Editing an antibody Fv against Bradyrhizobium japonicum ID483

Target, the putative protein ID483 (AF322013): MPKKAVKLPNGAVWASQKDAEAHFREIRDKFPPRNKIGPGPEFEDLLALLTLYDINWPAEESKIGSGVSYFETRINRTNGGRTIGFWVVRSDGTSLDFSFIKAIAWASRQS

Starting binder, with heavy (H:) and light (L:) chains each numbered sequentially: VH: QVQLQQSGTELKKPGASVKISCKATGYTFTSHWMEWIKQRPGHGLEWIGEIDPGKGETNYNENFKGKATFTANTSSNTVYMQLSSLTSEDSAVYYCARDFDDEFIDYWGQGTLVTVSA VL: DIVMTQSQKFMSTSVGDRVSVTCKASQNIKNAVAWYQEKPGQSPKTLIYSAILRASGVPDRFTGSASGTDFTLTITNVQSEDLAEYFCQQYSSYPLTFGGGTKLEIK

Computed backbone of the complex, before any changes:
């Protein structure tokens, strides 16, 4: 198993992708669907992760867009199931989902 | 104003089939999944399954696979549930209900009573 | 399948009282719980979603709470029009499942 550290712009560090995934999974599990993840340590970690991930997208496809107002979890349909994922709510009221697994994989490659 | 108008009471014999309609008004029909729920007299509520009326995608409770079939007609903003091979255990009130944002039900139809007797 | 258990099938109360309807999930469902009210002769109405959030138009005397896998619908200042059957429902995973219901009688 590769031991690539994950480091975010806010200074958060994990020894592996697995450890980072466990952290963000714990955040996901803490907040009921549709409950605001506003200012605080969970928000700061999500913002740092998404900020780093967002460099993959041209400006018109930015997940951050007009700026982050808050995060929340929502239930999404998947093939044969239902899963809980993160959504970003932007300053203009629009919202998008994002994959914390893919974002963490991207972050590990930026070290 | 969201409304889900279901078809009327059905009296059927064992072995027959029945098709229940649910006409949606007051919102964009293809923007919400539709749920189907069974309520037997003196019993609780049982989820039958759901349909995405825009794409035709369906999810069925395993207990209703082969019993229930969902279809949708986007021209008439109507979803349908067909129940096949009816038995007395299919006697119930059946609801269509609108899903909100892939999560919970926000509006219920008025219900359709199906009675199966010899 | 996730079993939603409402252990009290009947409850009796009086106008002005406080009453709590309970519901237990057989596993962690991350508060993906709705509460429905079914009055006699009417179709169900959604009261609560996400275990704690009130649906639009629902009076503030209805509140939802959660502790682990235990979920509670609390009605304060009970009114005569609260005569109904109350159901919990999980929407965390397929199949969607309902509690067996609790009939609330008003003296």
């Amino acid at each position: 198993m590769p031991k690539k550290a994950v480091k975010l712009p806010n200074g958060a560090v994990w020894a592996s992708q697995k450890d980072a995934e466990a952290h963000f999974r714990e955040i996901r599990d803490k907040f009921p669907p549709r409950n605001k993840i506003g200012p605080g340590p969970e928000f700061e970690d999500l913002l740092a992760l998404l900020t780093l991930y967002d460099i993959n997208w041209p400006a018109e496809e930015s997940k951050i867009g007009s700026g982050v107002s808050y995060f929340e979890t929502r239930i999404n349909r998947t093939n044969g199931g239902r899963t809980i994922g993160f959504w970003v709510v932007r300053s203009d009221g629009t919202s998008l989902d994002f994959s914390f697994i893919k974002a963490i994989a991207w972050a590990s490659r930026q070290s | 104003q969201v409304q889900l108008q279901q078809s009327g009471t059905e009296l059927k014999k064992p072995g027959a089939s029945v098709k229940i309609s649910c006409k949606a008004t007051g919102y964009t029909f293809t923007s919400h999944w539709m749920e189907w729920i069974k309520q037997r007299p003196g019993h609780g509520l049982e989820w039958i399954g759901e349909i995405d009326p825009g794409k035709g995608e369906t999810n069925y409770n395993e207990n209703f696979k082969g019993k229930a079939t969902f279809t949708a007609n986007t021209s008439s903003n109507t979803v349908y549930m067909q129940l096949s091979s009816l038995t007395s255990e299919d006697s119930a009130v059946y609801y269509c209900a609108r899903d909100f944002d892939d999560e919970f039900i926000d509006y219920w139809g008025q219900g359709t009573l199906v009675t199966v007797s010899a | 399948d996730i079993v939603m258990t409402q252990s009290q099938k009947f409850m009796s109360t009086s106008v002005g009282d406080r009453v709590s309807v309970t519901c237990k999930a057989s596993q962690n469902i991350k508060n993906a719980v709705a509460w429905y009210q079914e009055k006699p002769g009417q179709s169900p109405k959604t009261l609560i979603y996400s275990a704690i959030l009130r649906a639009s138009g629902v009076p503030d005397r209805f509140t939802g709470s959660a502790s682990g896998t235990d979920f509670t619908l609390t009605i304060t200042n009970v009114q005569s029009e609260d005569l109904a059957e109350y159901f919990c429902q999980q929407y965390s995973s397929y199949p969607l499942t309902f509690g067996g219901g609790t009939k609330l009688e008003i003296k």

All complexes here were modelled, and the binding outcomes drawn from them are predictions rather than measurements.

1. In our computational screen, H:D102N was predicted to leave binding about unchanged. In CDR-H3, H:Asp102 had formed a salt bridge with target Arg77 and a backbone hydrogen bond to Arg82 (residues without a prefix are the target's). The neutral asparagine kept that backbone bond, packed against Arg77, and hydrogen-bonded to it and to the Ile75 backbone. These contacts may have offset the loss of the salt bridge and of the H:Glu103 backbone bond to Arg82. The starting design remained the parent, the best design so far.

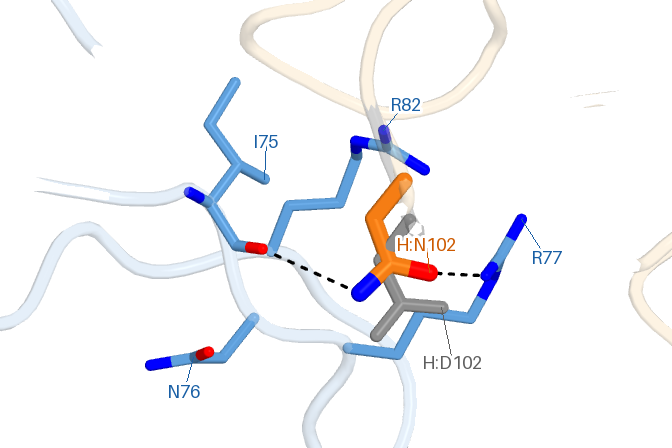
H:D102N is shown with the old side chain in gray, the new one in orange, and target Ile75, Asn76, Arg77 and Arg82 in blue. Each close-up shows one of several predicted models, with close polar atoms joined by dashes; the text counts only contacts that most of the models share.

2. With H:D99E, the binder's predicted hold on the target loosened. H:Asp99 in CDR-H3 had made a salt bridge with Arg77, and the candidate could not be placed reliably on the target. Glutamate keeps the charge but adds a methylene, so the site may have required the shorter reach of aspartate. The edit was dropped.

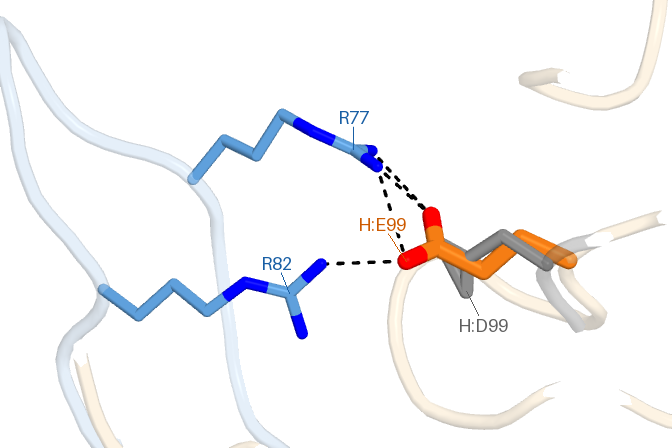
H:D99E is shown with target Arg77 and Arg82.

3. The modelled complex bearing L:Y94R was likely far looser than the parent's. L:Tyr94 in CDR-L3 had hydrogen-bonded to Arg77 and Arg82 while lying against Gly80, Gly81 and Arg82. No dependable structure emerged for the candidate, but replacing that ring with a positive charge beside target arginines plausibly cost packing and added repulsion. Tyrosine stayed.

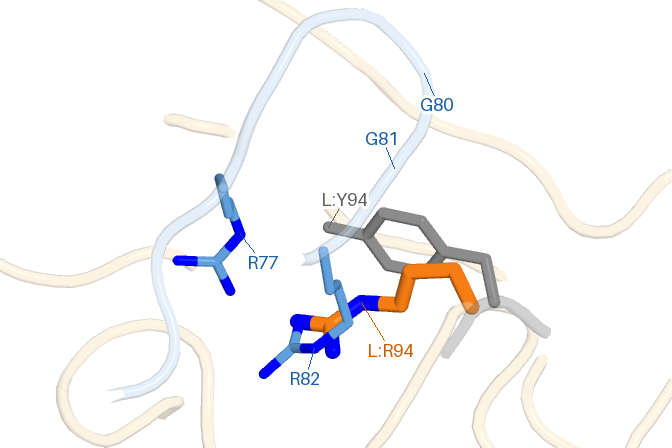
L:Y94R is laid onto the parent's pose beside target Arg77, Gly80, Gly81 and Arg82.

4. Introducing L:S93V kept the predicted affinity about where it was. Serine at this CDR-L3 position only grazed Arg82, and valine did the same, so the added hydrophobic surface apparently found little to cover. The parent was retained.

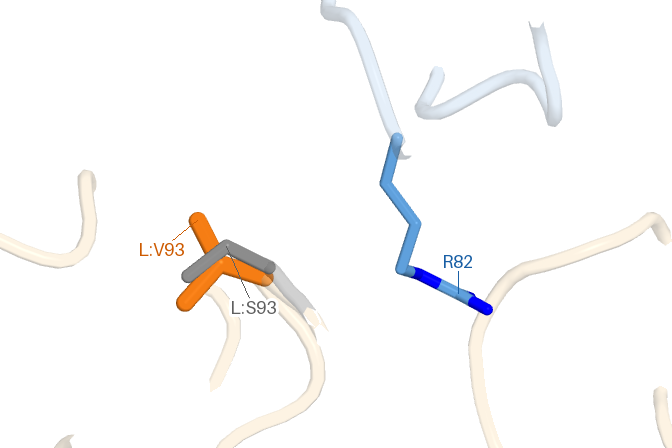
L:S93V is shown with target Arg82.

5. One would expect the L:L96Y candidate to bind more weakly than the parent. L:Leu96 in CDR-L3 had rested against Arg82. A larger, stiffer tyrosine may have crowded that spot, although the candidate's placement was too uncertain to show it. Leucine was kept.

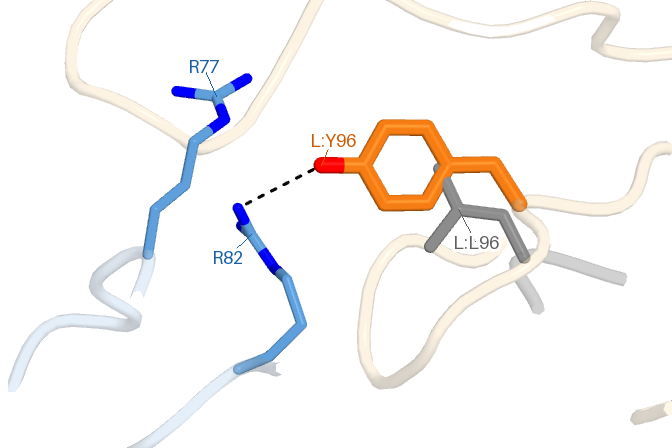
L:L96Y is shown with target Arg77 and Arg82.

6. With L:S92L included, the binder was predicted to outbind the parent. The CDR-L3 serine had scarcely reached Ile75 and Arg82, whereas leucine packed against Ile84 on a target strand. Elsewhere, L:Tyr49 gained contact with Arg34. Pairing aliphatic side chains shields them from water, which probably helped. This candidate became the parent.

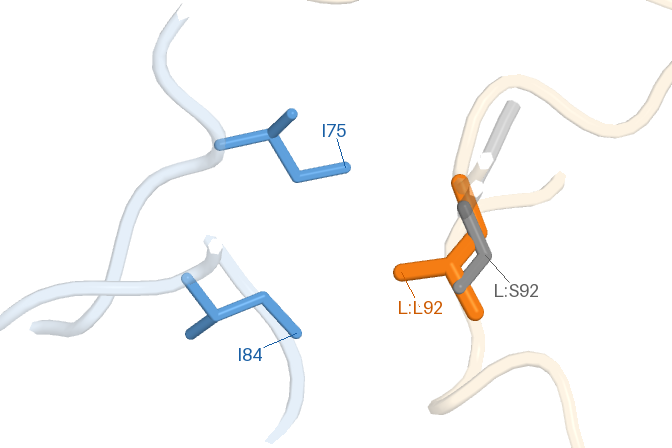
L:S92L is shown with target Ile75 and Ile84.

7. In the screen, L:Y91I together with L:Y94N was predicted to weaken binding greatly. In CDR-L3, L:Tyr91 had packed against Ile75 and made a backbone hydrogen bond to Arg82, while L:Tyr94 had engaged Arg77 and the stretch from Gly80 to Arg82. The smaller replacements may have left these surfaces uncovered, but the model was unreliable and neither edit's share could be separated. Both were discarded.

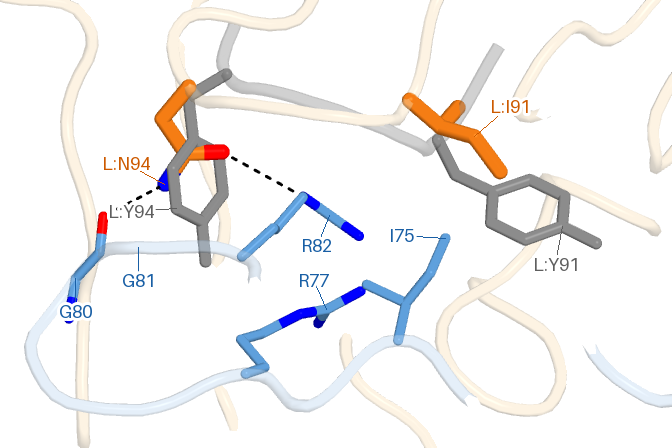
L:Y91I and L:Y94N are shown with target Ile75, Arg77, Gly80, Gly81 and Arg82.

8. With H:D102N, now on the parent carrying L:Leu92, the computed hold was essentially unchanged. A hydrogen bond again replaced the salt bridge to Arg77, and packing there persisted. H:Glu103 lost its backbone bond to Arg82, and L:Tyr49 and L:Leu53 lost contact with Arg34, at no evident net cost. The edit was not adopted.

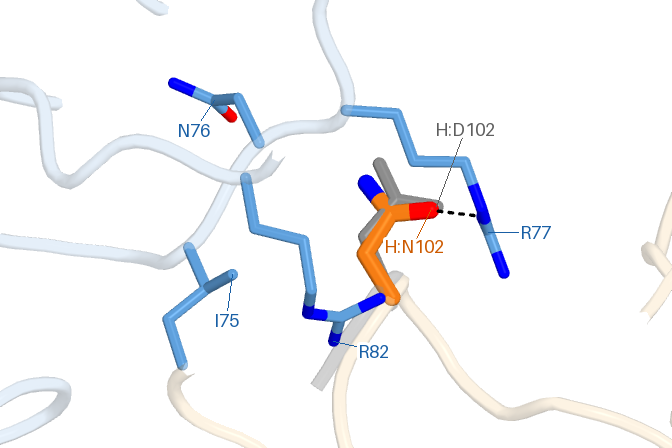
H:D102N is shown with target Ile75, Asn76, Arg77 and Arg82.

9. The modelled complex bearing H:D101G was likely tighter than the parent's. H:Asp101 in CDR-H3 had packed against Arg34 and formed a salt bridge with it, while glycine merely brushed Arg34 and Ile75. The contacts did not explain the gain. Glycine may have relaxed the loop or eased repulsion within its run of acidic residues. The edit was carried forward.

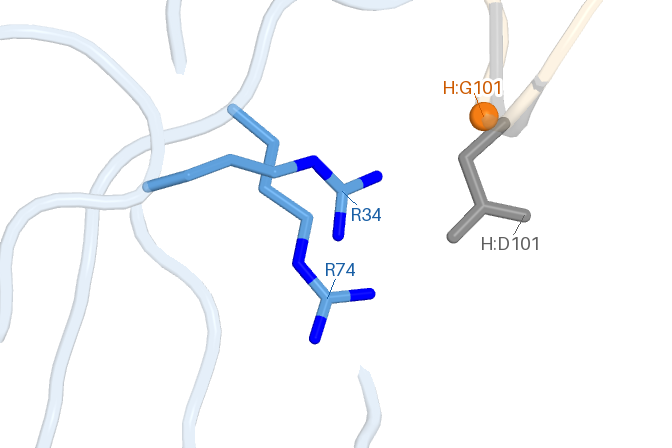
H:D101G is shown with target Arg34 and Arg74.

10. Introducing L:Y94F sharply lowered the predicted affinity. Phenylalanine still lay against Arg82, but the hydrogen bonds to Arg77 and Arg82 vanished, as did the packing with Gly80 and Gly81. L:Leu96 also lost contact with Arg82. Since only a hydroxyl had been removed, that group probably both bonded to the target and positioned the ring. The parent stood.

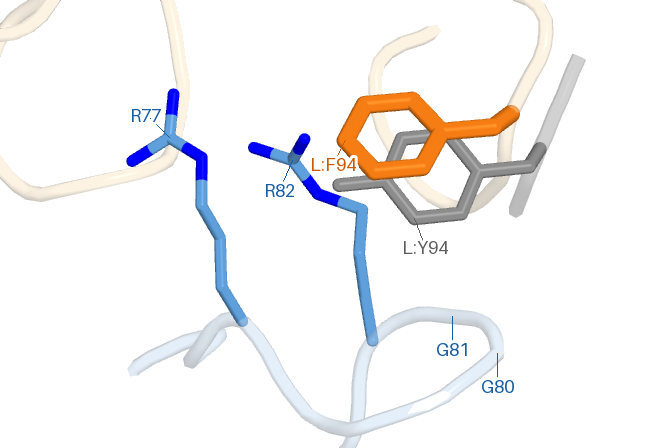
L:Y94F is shown with target Arg77, Gly80, Gly81 and Arg82.

11. One would expect the L:N31Y candidate to bind more tightly than the parent. Asparagine in CDR-L1 had contacted Pro32, and tyrosine covered both Phe31 and Pro32 in that target loop. Aromatic rings pack well against proline and other aromatics, a plausible source of the gain. Elsewhere, H:Glu50 gained a salt bridge to Arg82, L:Lys30 packed against Asp29 and L:Ser50 against Pro33, while Arg82 lost its hydrogen bond with L:Tyr94 and its contact with L:Leu96. This candidate became the parent.

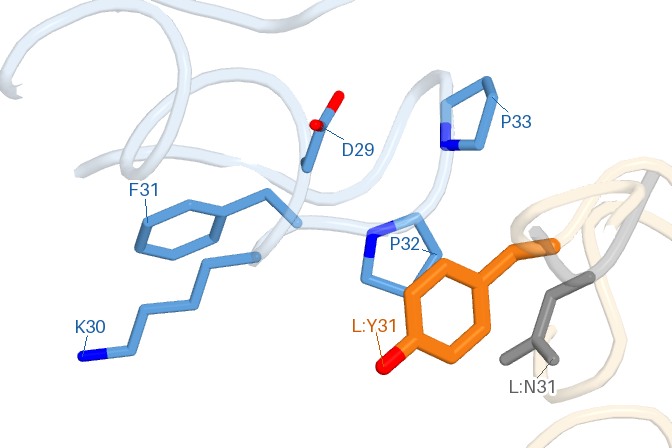
L:N31Y is shown with target residues Asp29 through Pro33.

12. With H:D102N included in this newer background, the binder was predicted to track the parent closely. Asparagine traded the Arg77 salt bridge for hydrogen bonds to Arg77 and the Ile75 backbone. Arg82 regained its L:Tyr94 hydrogen bond and L:Leu96 packing, but lost the H:Glu50 salt bridge and the H:Glu103 backbone bond. The exchanges seemed to balance, and aspartate stayed.

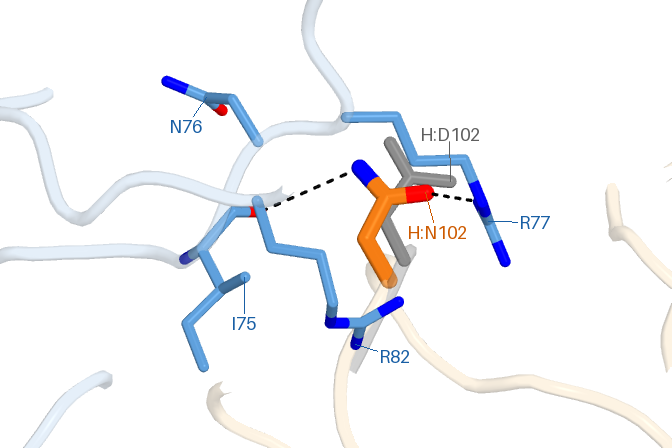
H:D102N is shown beside target Ile75, Asn76, Arg77 and Arg82.

13. In the screen, H:E103W was predicted to weaken binding severely. H:Glu103 in CDR-H3 had formed a salt bridge with Arg34, packed against Arg34 and Ile75, hydrogen-bonded to the Ile75 backbone, and bonded through its own backbone to Arg82. Tryptophan offered only packing, against Ile75, Arg77 and Arg82. H:Asp102 switched its salt bridge and packing from Arg77 to Arg34, and H:Glu50 lost its bridge to Arg82. The bulky ring probably disrupted this polar network, and the edit was rejected.

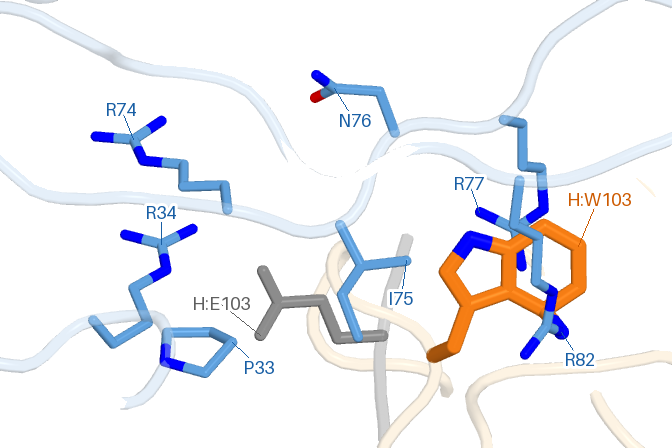
H:E103W is shown among target residues including Arg34, Ile75, Arg77 and Arg82.

14. With H:E103S, the predicted hold was about the same as the parent's. Serine gave up glutamate's contacts and hydrogen-bonded to Arg77 and Arg82. H:Asp102 again left Arg77 for Arg34, this time also bonding to the Ile75 backbone, and H:Glu50 again lost its bridge to Arg82. The neighbouring aspartate thus appeared to take over glutamate's role, with a small polar residue fitting where tryptophan had not. The parent was kept.

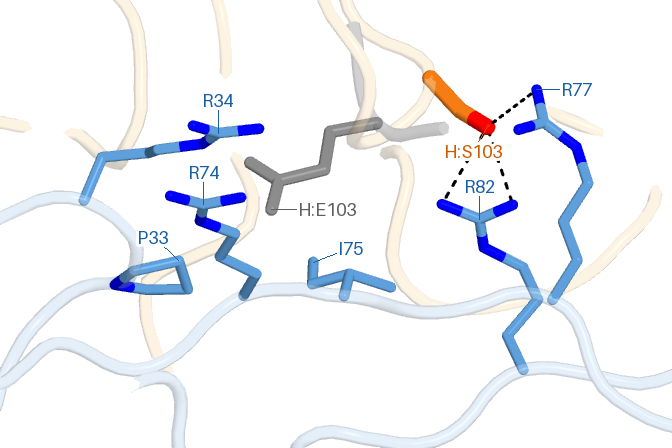
H:E103S is shown among target residues including Arg34, Ile75, Arg77 and Arg82.

15. The modelled complex bearing both H:D102N and H:E103S was likely far looser than the parent's. The original acids had formed salt bridges with Arg77 and Arg34 respectively, and the candidate had no trustworthy placement. Each edit alone had been tolerated on this same parent, which suggested that either acid could cover for the other but that one had to remain. The pair was dropped.

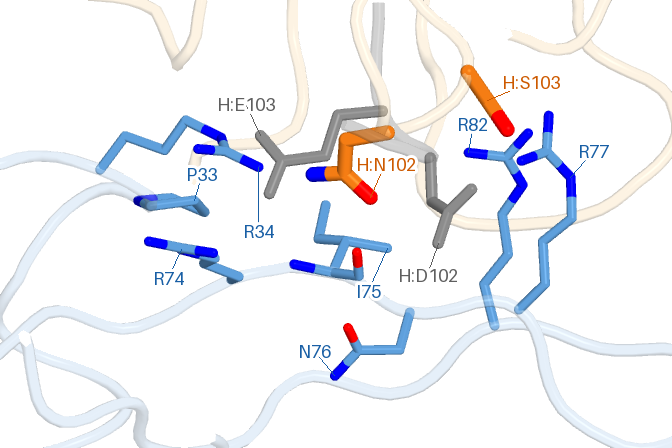
H:D102N and H:E103S are laid onto the parent's pose near target Arg34, Ile75, Arg77 and Arg82.

16. Introducing L:K30L and L:A32V together in CDR-L1 raised the predicted affinity. L:Lys30 had formed a salt bridge with Asp29 on a target helix, but sat near the like charge of Arg28. Leucine kept the packing against Asp29 and shed both charge interactions. Valine packed against Ile75, which alanine had only skimmed. Arg82 recovered its L:Tyr94 hydrogen bond and L:Leu96 contact while losing the H:Glu50 salt bridge. Less repulsion, fuller hydrophobic packing or both may have helped, as neither edit was tested alone. Both were kept.

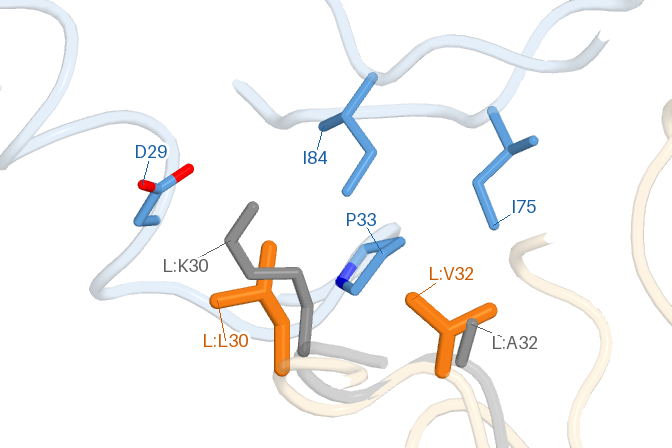
L:K30L and L:A32V are shown with target Asp29, Pro33, Ile75 and Ile84.

The best design overall carried H:D101G, L:K30L, L:N31Y, L:A32V and L:S92L, and was predicted to bind far better than the starting binder.

Final sequence: VH: QVQLQQSGTELKKPGASVKISCKATGYTFTSHWMEWIKQRPGHGLEWIGEIDPGKGETNYNENFKGKATFTANTSSNTVYMQLSSLTSEDSAVYYCARDFGDEFIDYWGQGTLVTVSA VL: DIVMTQSQKFMSTSVGDRVSVTCKASQNILYVVAWYQEKPGQSPKTLIYSAILRASGVPDRFTGSASGTDFTLTITNVQSEDLAEYFCQQYLSYPLTFGGGTKLEIK

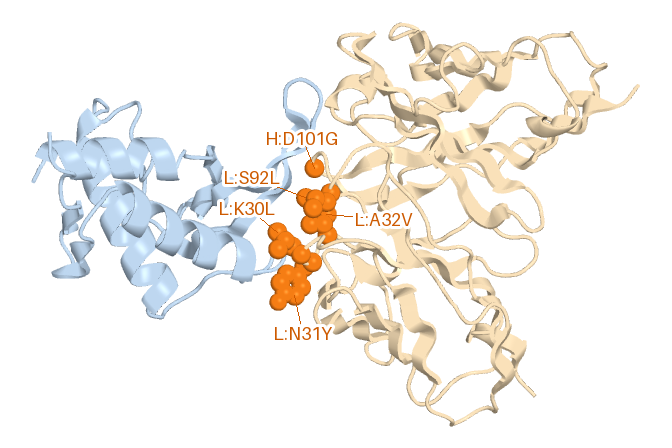
The whole final complex is shown with the target in pale blue, the binder in pale orange, and the side chains that differ from the start as orange spheres.

Taken together, the predictions favored an acidic heavy chain facing the target's arginines. Arg77 was held by H:Glu35, H:Glu50, H:Asp99 and H:Asp102, with H:Trp33 packed against it, while H:Glu103 paired with Arg34. Aspartate was preferred to glutamate at H:99. More acid was not always better, since glycine outperformed aspartate at H:101, but with that glycine present an acid was needed at H:102 or H:103.

On the light chain, the predictions favored tyrosine at L:94, hydroxyl included, and leucine at L:96 beside Arg82. Gains came with hydrophobic packing around this core: leucine at L:92 against Ile84, tyrosine at L:31 against Pro32, and the pairing of leucine at L:30 with valine at L:32, which joined L:Tyr91 on Ile75. They disfavored replacing L:Tyr94, even with phenylalanine, putting a bulky aromatic at L:96 or H:103, and neutralizing H:102 and H:103 together.